# Reading an antibody interface with Cas2

The surface this antibody Fv covers on the bacterial CRISPR-associated endoribonuclease Cas2 is mostly helical. Its main feature is a helix that begins with basic residues and continues with a mix of acidic and hydrophobic ones, and the end of another helix lies alongside.

Cas2 sequence: MLLVAYDISNNKLRTKFAKFLEKFGGRLQYSVFEITNSKRVLDIVLAEIEGEFADRFAQTDSIIIFNMSKQCKMTKFGYAKNSDEDLIII

Starting Fv: VH: QVQLVQSGAEVKKPGSSVKVSCKASGGTSSRFFVSWVRQAPGQGLEYLGYIFPLFGHTNYNEKFKGRVTITADKSTSTAYMELSSLRSEDTAVYYCARILYSKEDGIITIDVWGQGTMVTVSS VL: DVVMTQSPLSLPVTLGQPASISCRSSQSLVNSNGNSGLNWFQQRPGQSPRRLIYKASNLDSGVPDRFSGSGSGTDFTLKISRVEAEDVGVYYCMQSLHDPETFGQGTKLEIK

All structures and binding outcomes here come from computation, and none has been measured. Antibody residues carry HC (heavy chain) or LC (light chain), and unprefixed residues belong to Cas2. Numbering runs sequentially along each chain and follows no antibody scheme.

In the starting design, which is the first lead, HC Phe33 and HC Phe52 rest against Asp43 and Ala47. HC Tyr50 and HC His57 hydrogen-bond to Asp43, HC Tyr101 lies over Ile44, and LC Glu101 forms a salt bridge with Arg40.

## Both ends of the main helix

HC L54D, in CDR-H2, leaves predicted affinity about the same. The leucine touches Glu50, and the aspartate keeps that contact while bringing like charges together. New contacts elsewhere, including a salt bridge from HC Lys74 to Glu50, may offset the repulsion. The current lead keeps its leucine.

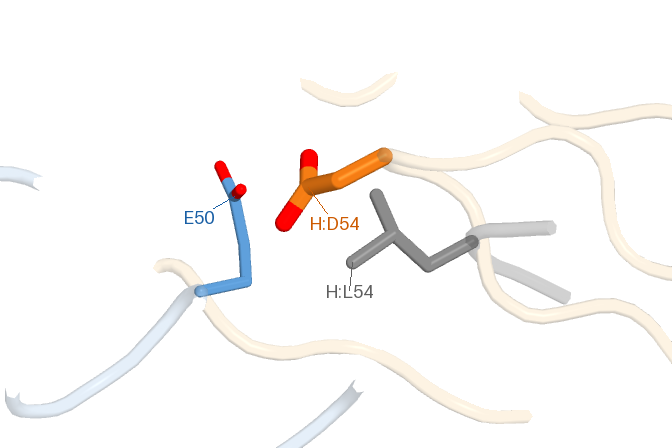
HC L54D beside Glu50, with the old side chain in gray, the new one in orange and Cas2 in blue. These views use one predicted model apiece and draw its polar contacts as dashes; the text follows the consensus of the predictions, so the two can differ.

Combining HC R31N/LC E101Y gives a predicted loss. The design gives up the contact of HC Arg31, in CDR-H1, with Gly51, as well as the CDR-L3 salt bridge to Arg40. Its pose is too uncertain to show what the new side chains do, and neither replacement can be blamed alone.

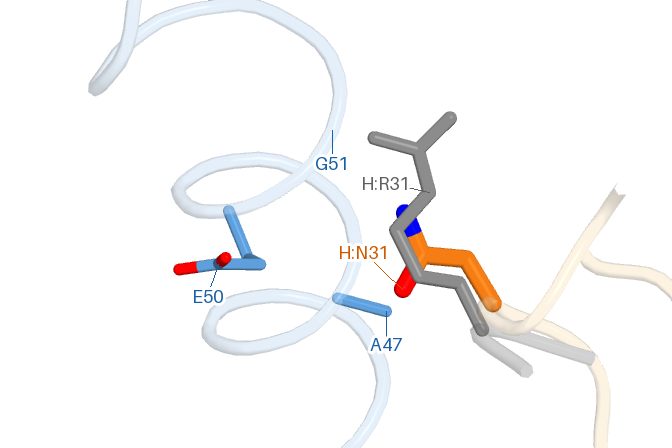
HC R31N, overlaid on the earlier pose, with Ala47, Glu50 and Gly51.

## CDR-H3 near Lys23 and Arg40

With HC D105W, the modelled interaction gets weaker. The original aspartate only grazes Lys23, and the tryptophan design cannot be placed reliably. Either added bulk or lost charge could be responsible.

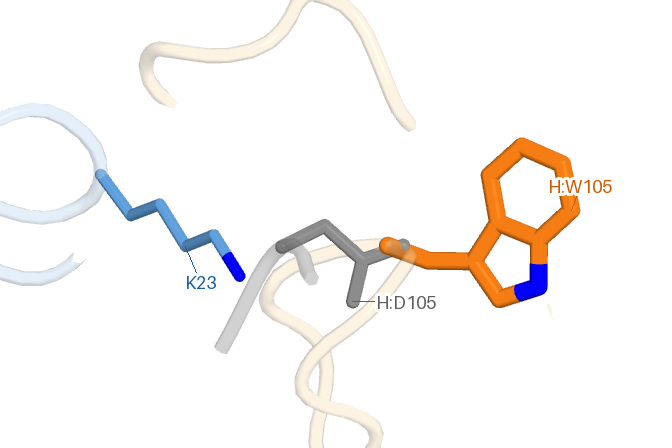
HC D105W shown with Lys23.

HC D105A also lowers predicted affinity, again without a dependable pose. Since a small side chain loses as a large one does, bulk alone is an unlikely explanation. The aspartate, which stays, may support the loop's shape or attract Lys23 from a distance.

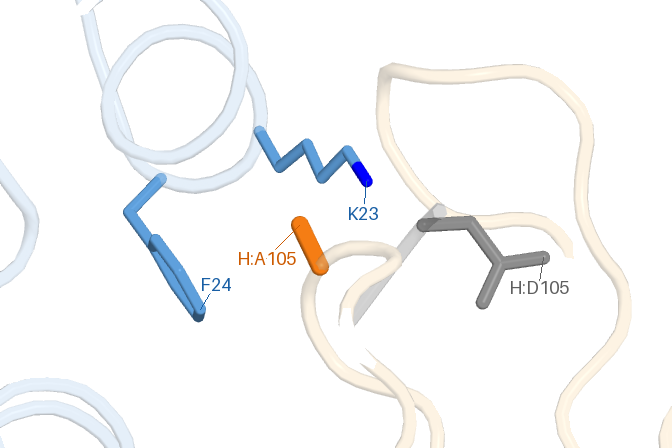
HC D105A shown with Lys23 and Phe24.

HC I99E brings a predicted gain and becomes the current lead. The isoleucine, at the base of CDR-H3, has no lasting contact with Cas2, whereas the glutamate forms a salt bridge with Arg40. The pose shifts too: HC Phe33 now lies against Arg40, framework residue HC Tyr47 hydrogen-bonds to it, and HC Tyr50 loses its bond to Asp43. The new charge pair probably helps seat the arginine among these aromatic side chains.

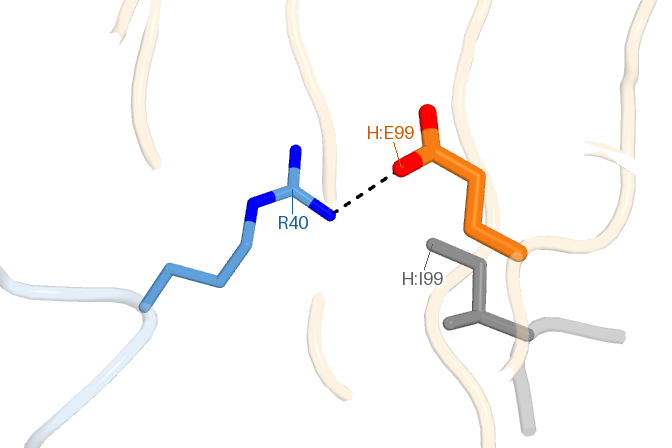
HC I99E shown with Arg40.

## The patch around Phe24

LC S32T, in CDR-L1, makes no appreciable difference to predicted affinity and is not kept. Serine hydrogen-bonds to the backbone of Lys23. Threonine preserves that bond, reaches the backbone of Phe24 too, and rests against that residue. Additional contacts evidently need not improve a prediction.

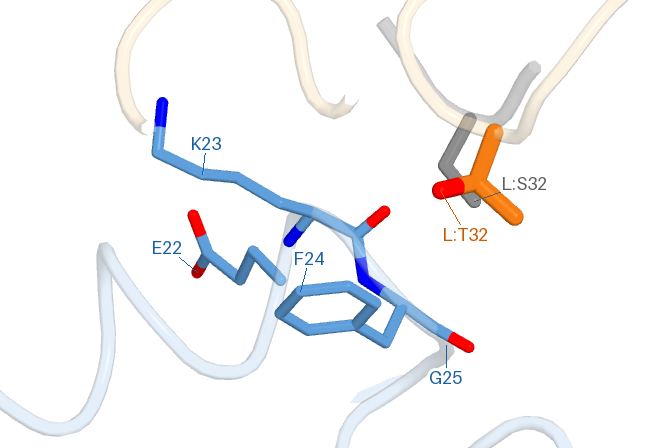
LC S32T with Glu22, Lys23, Phe24 and Gly25.

Predicted affinity is higher with HC K103L, which is carried forward. In the current lead, this CDR-H3 lysine pairs with Glu48 and bonds through its backbone to Lys23. Leucine instead settles against Phe20 and Phe24, a plausible home for a hydrophobic side chain. Meanwhile, HC Arg31 switches its salt bridge from Glu50 to Glu48, perhaps compensating for the missing lysine, and LC Ser32 lets go of Lys23.

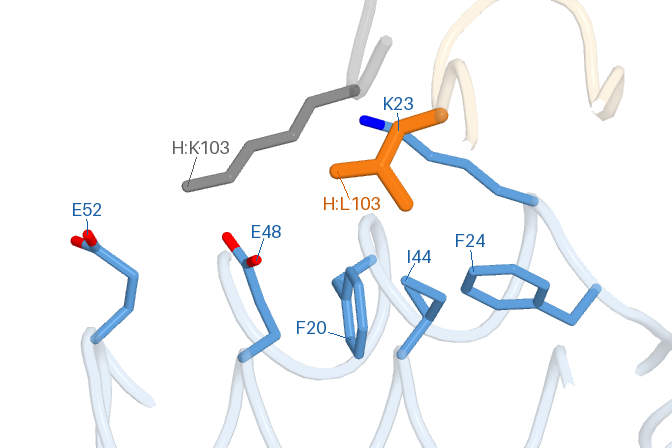
HC K103L with Phe20, Lys23, Phe24 and Glu48 among the residues drawn.

On this new background, LC S32T again leaves the modelled interaction essentially unchanged. Serine now has no consistent partner, and threonine merely brushes Thr36, so the current lead retains serine.

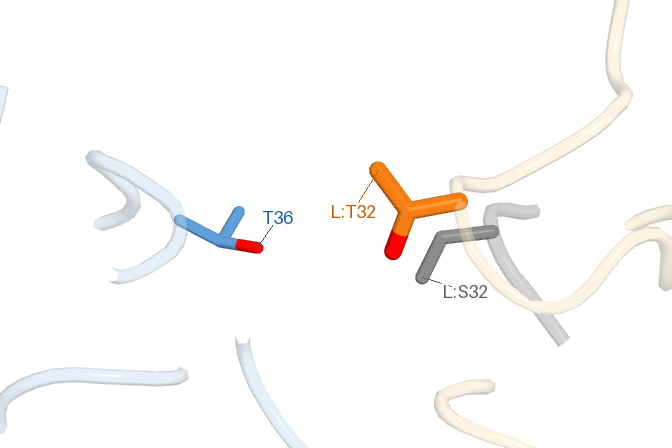
LC S32T shown with Thr36.

## Heavy-chain aromatics and their neighbours

HC R31N/Y50I/L103W produces a large predicted loss. It removes the salt bridge to Glu48, takes away the CDR-H2 ring lying against Arg40, and puts a much bigger side chain at the position facing Phe20 and Phe24. Lost attraction and crowding are both plausible, but no trustworthy pose emerges and the effects cannot be separated.

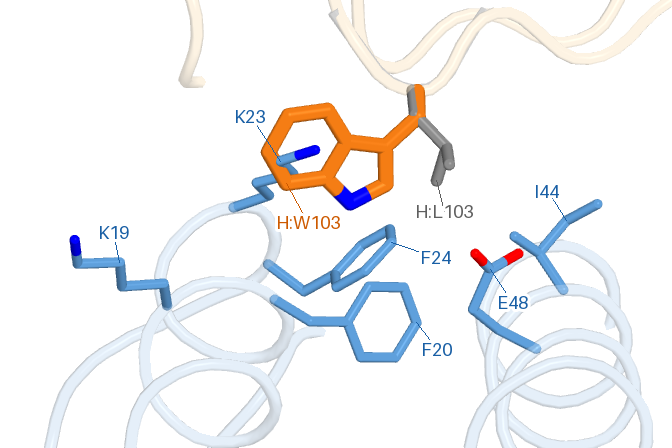
HC L103W, overlaid on the earlier pose, with nearby residues including Phe20, Phe24 and Glu48.

For HC Y50F/Y101K, predicted affinity is much lower. Phenylalanine keeps the ring that meets Arg40 but lacks the hydroxyl. In CDR-H3, lysine replaces a tyrosine that covers Phe24 and Ile44. A charge may be poorly suited to that hydrophobic surface, although the pose is unresolved and the missing hydroxyl could matter too. Both tyrosines stay.

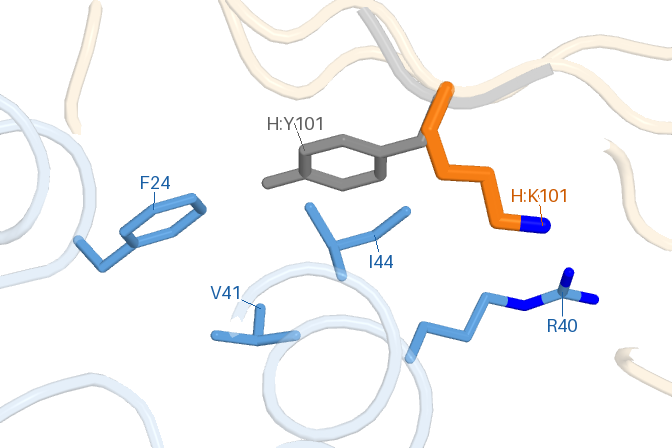
HC Y101K, overlaid on the earlier pose, with Phe24, Arg40, Val41 and Ile44.

## The light chain and the surroundings of Arg40

The modelled interaction gets stronger with LC S32T/N33Q/E101Y, and this design becomes the current lead. In CDR-L1, threonine bonds to the backbone of Lys23 where serine has no steady contact, and glutamine lies against Lys23, which asparagine hardly reaches. In CDR-L3, tyrosine trades the glutamate's salt bridge for packing and a hydrogen bond with Arg40, while LC Asp99 takes up a salt bridge to that arginine.

The gain belongs to the combination. LC S32T is neutral alone, and LC E101Y also appears in an earlier losing design, with a different partner and background.

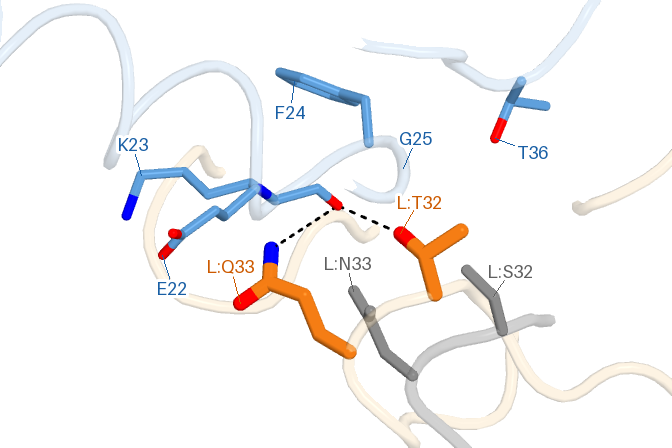
LC S32T/N33Q with Glu22, Lys23, Phe24, Gly25 and Thr36.

HC Y50E causes a large predicted loss. The glutamate still touches Arg40, as the tyrosine does, and even adds a salt bridge. However, LC Thr32 and LC Gln33 lose their contacts with Lys23. With HC Glu99 and LC Asp99 already paired to Arg40, another carboxylate may concentrate too much negative charge where a ring fits better. The tyrosine is retained.

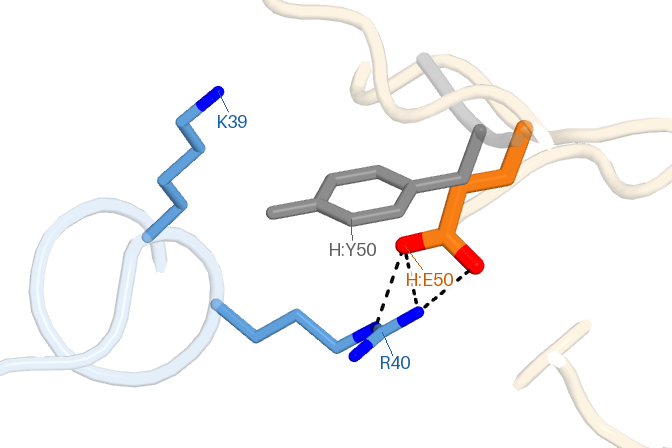
HC Y50E shown with Lys39 and Arg40.

HC E99Q makes the modelled interaction far weaker, and no reliable pose is found. Glutamine is close to glutamate in size but cannot form the salt bridge to Arg40. Together with the earlier comparison against isoleucine, this suggests that the charge itself matters here, and the current lead keeps it.

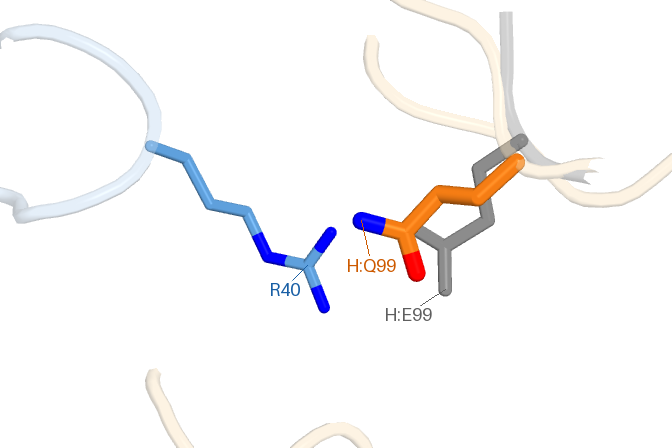
HC E99Q, overlaid on the earlier pose, with Arg40.

## The acidic rim and CDR-L1

HC L54H/L103K yields a predicted gain, and both replacements are carried forward. In CDR-H2, leucine rests on Ala47, while histidine offers a hydrogen bond to Glu50. In CDR-H3, the returning lysine exchanges packing against Phe20 and Phe24 for a salt bridge to Glu48 and a backbone hydrogen bond to Lys23. Elsewhere, HC Tyr101 regains Phe24, and HC Arg31 and HC Phe52 reach Ile44.

Leucine outranks lysine at HC position 103 on the earlier background. Either that preference depends on its surroundings or the histidine outweighs a cost, and this design cannot distinguish the two.

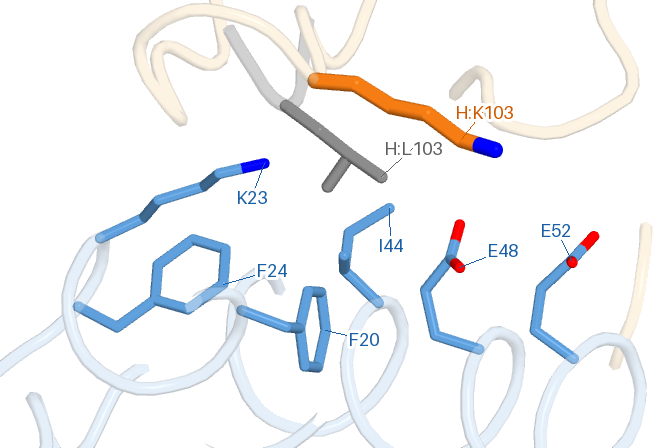
HC L103K with Phe20, Lys23, Phe24 and Glu48 among the residues drawn.

LC G37L raises predicted affinity and is kept. Neither glycine nor leucine at this CDR-L1 position makes sustained contact with Cas2, so the contacts do not explain the result. Leucine might steady the loop or fill space within the antibody.

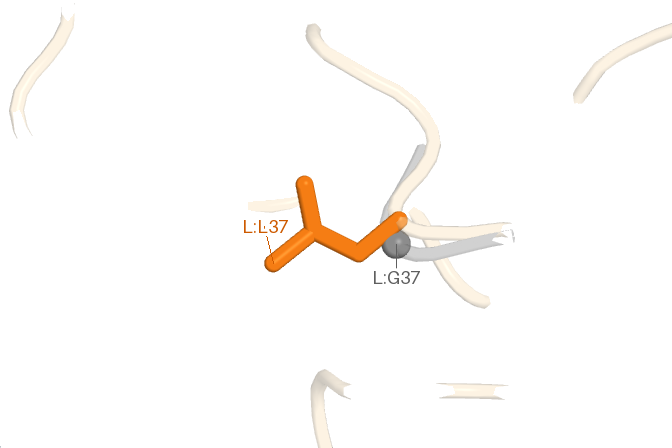
LC G37L, with no Cas2 residue close enough to be drawn.

## The whole interface

The best design overall carries HC L54H/I99E and LC S32T/N33Q/G37L/E101Y. Its predicted affinity is far higher than that of the start, and its interface is modelled with confidence.

Final Fv: VH: QVQLVQSGAEVKKPGSSVKVSCKASGGTSSRFFVSWVRQAPGQGLEYLGYIFPHFGHTNYNEKFKGRVTITADKSTSTAYMELSSLRSEDTAVYYCARELYSKEDGIITIDVWGQGTMVTVSS VL: DVVMTQSPLSLPVTLGQPASISCRSSQSLVNTQGNSLLNWFQQRPGQSPRRLIYKASNLDSGVPDRFSGSGSGTDFTLKISRVEAEDVGVYYCMQSLHDPYTFGQGTKLEIK

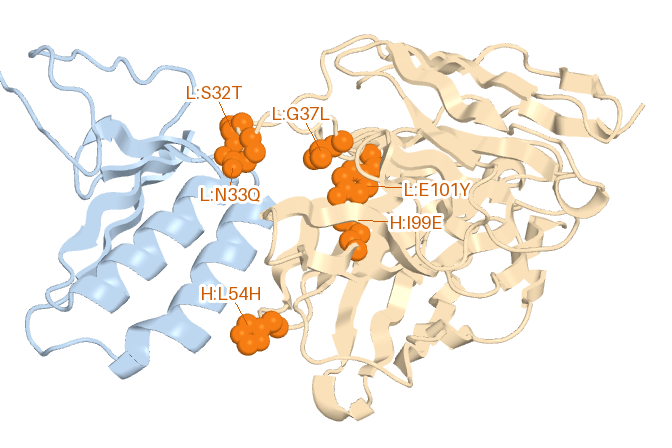
The final complex, with Cas2 in pale blue, the Fv in pale orange and side chains that differ from the start as orange spheres.

The predictions favor a binder that surrounds Arg40 with both charge and aromatic rings. The clearest preferences are for glutamate at HC 99 and tyrosine at HC 50, with HC Phe33, HC Tyr47, LC Asp99 and LC Tyr101 completing the site. Along the helix, HC Phe52 and HC Phe55 cover Ala47, and HC Tyr101 spans Ile44 and Phe24.

At the acidic rim, the favored design offers positive charges and hydrogen-bond donors: HC Arg31 and HC Lys103 for Glu48, and HC His54 for Glu50. HC 103 can also use leucine to reach the nearby phenylalanines. Polar side chains at LC 32 and 33 meet the backbone around Lys23, though their support comes from a combination, and leucine is preferred to glycine at LC 37.

The predictions argue against neutralizing HC Glu99, placing another acid at HC 50, or exchanging HC Asp105 for a nonpolar residue. Less directly, they also discourage giving up HC Arg31 or the ring of HC Tyr101.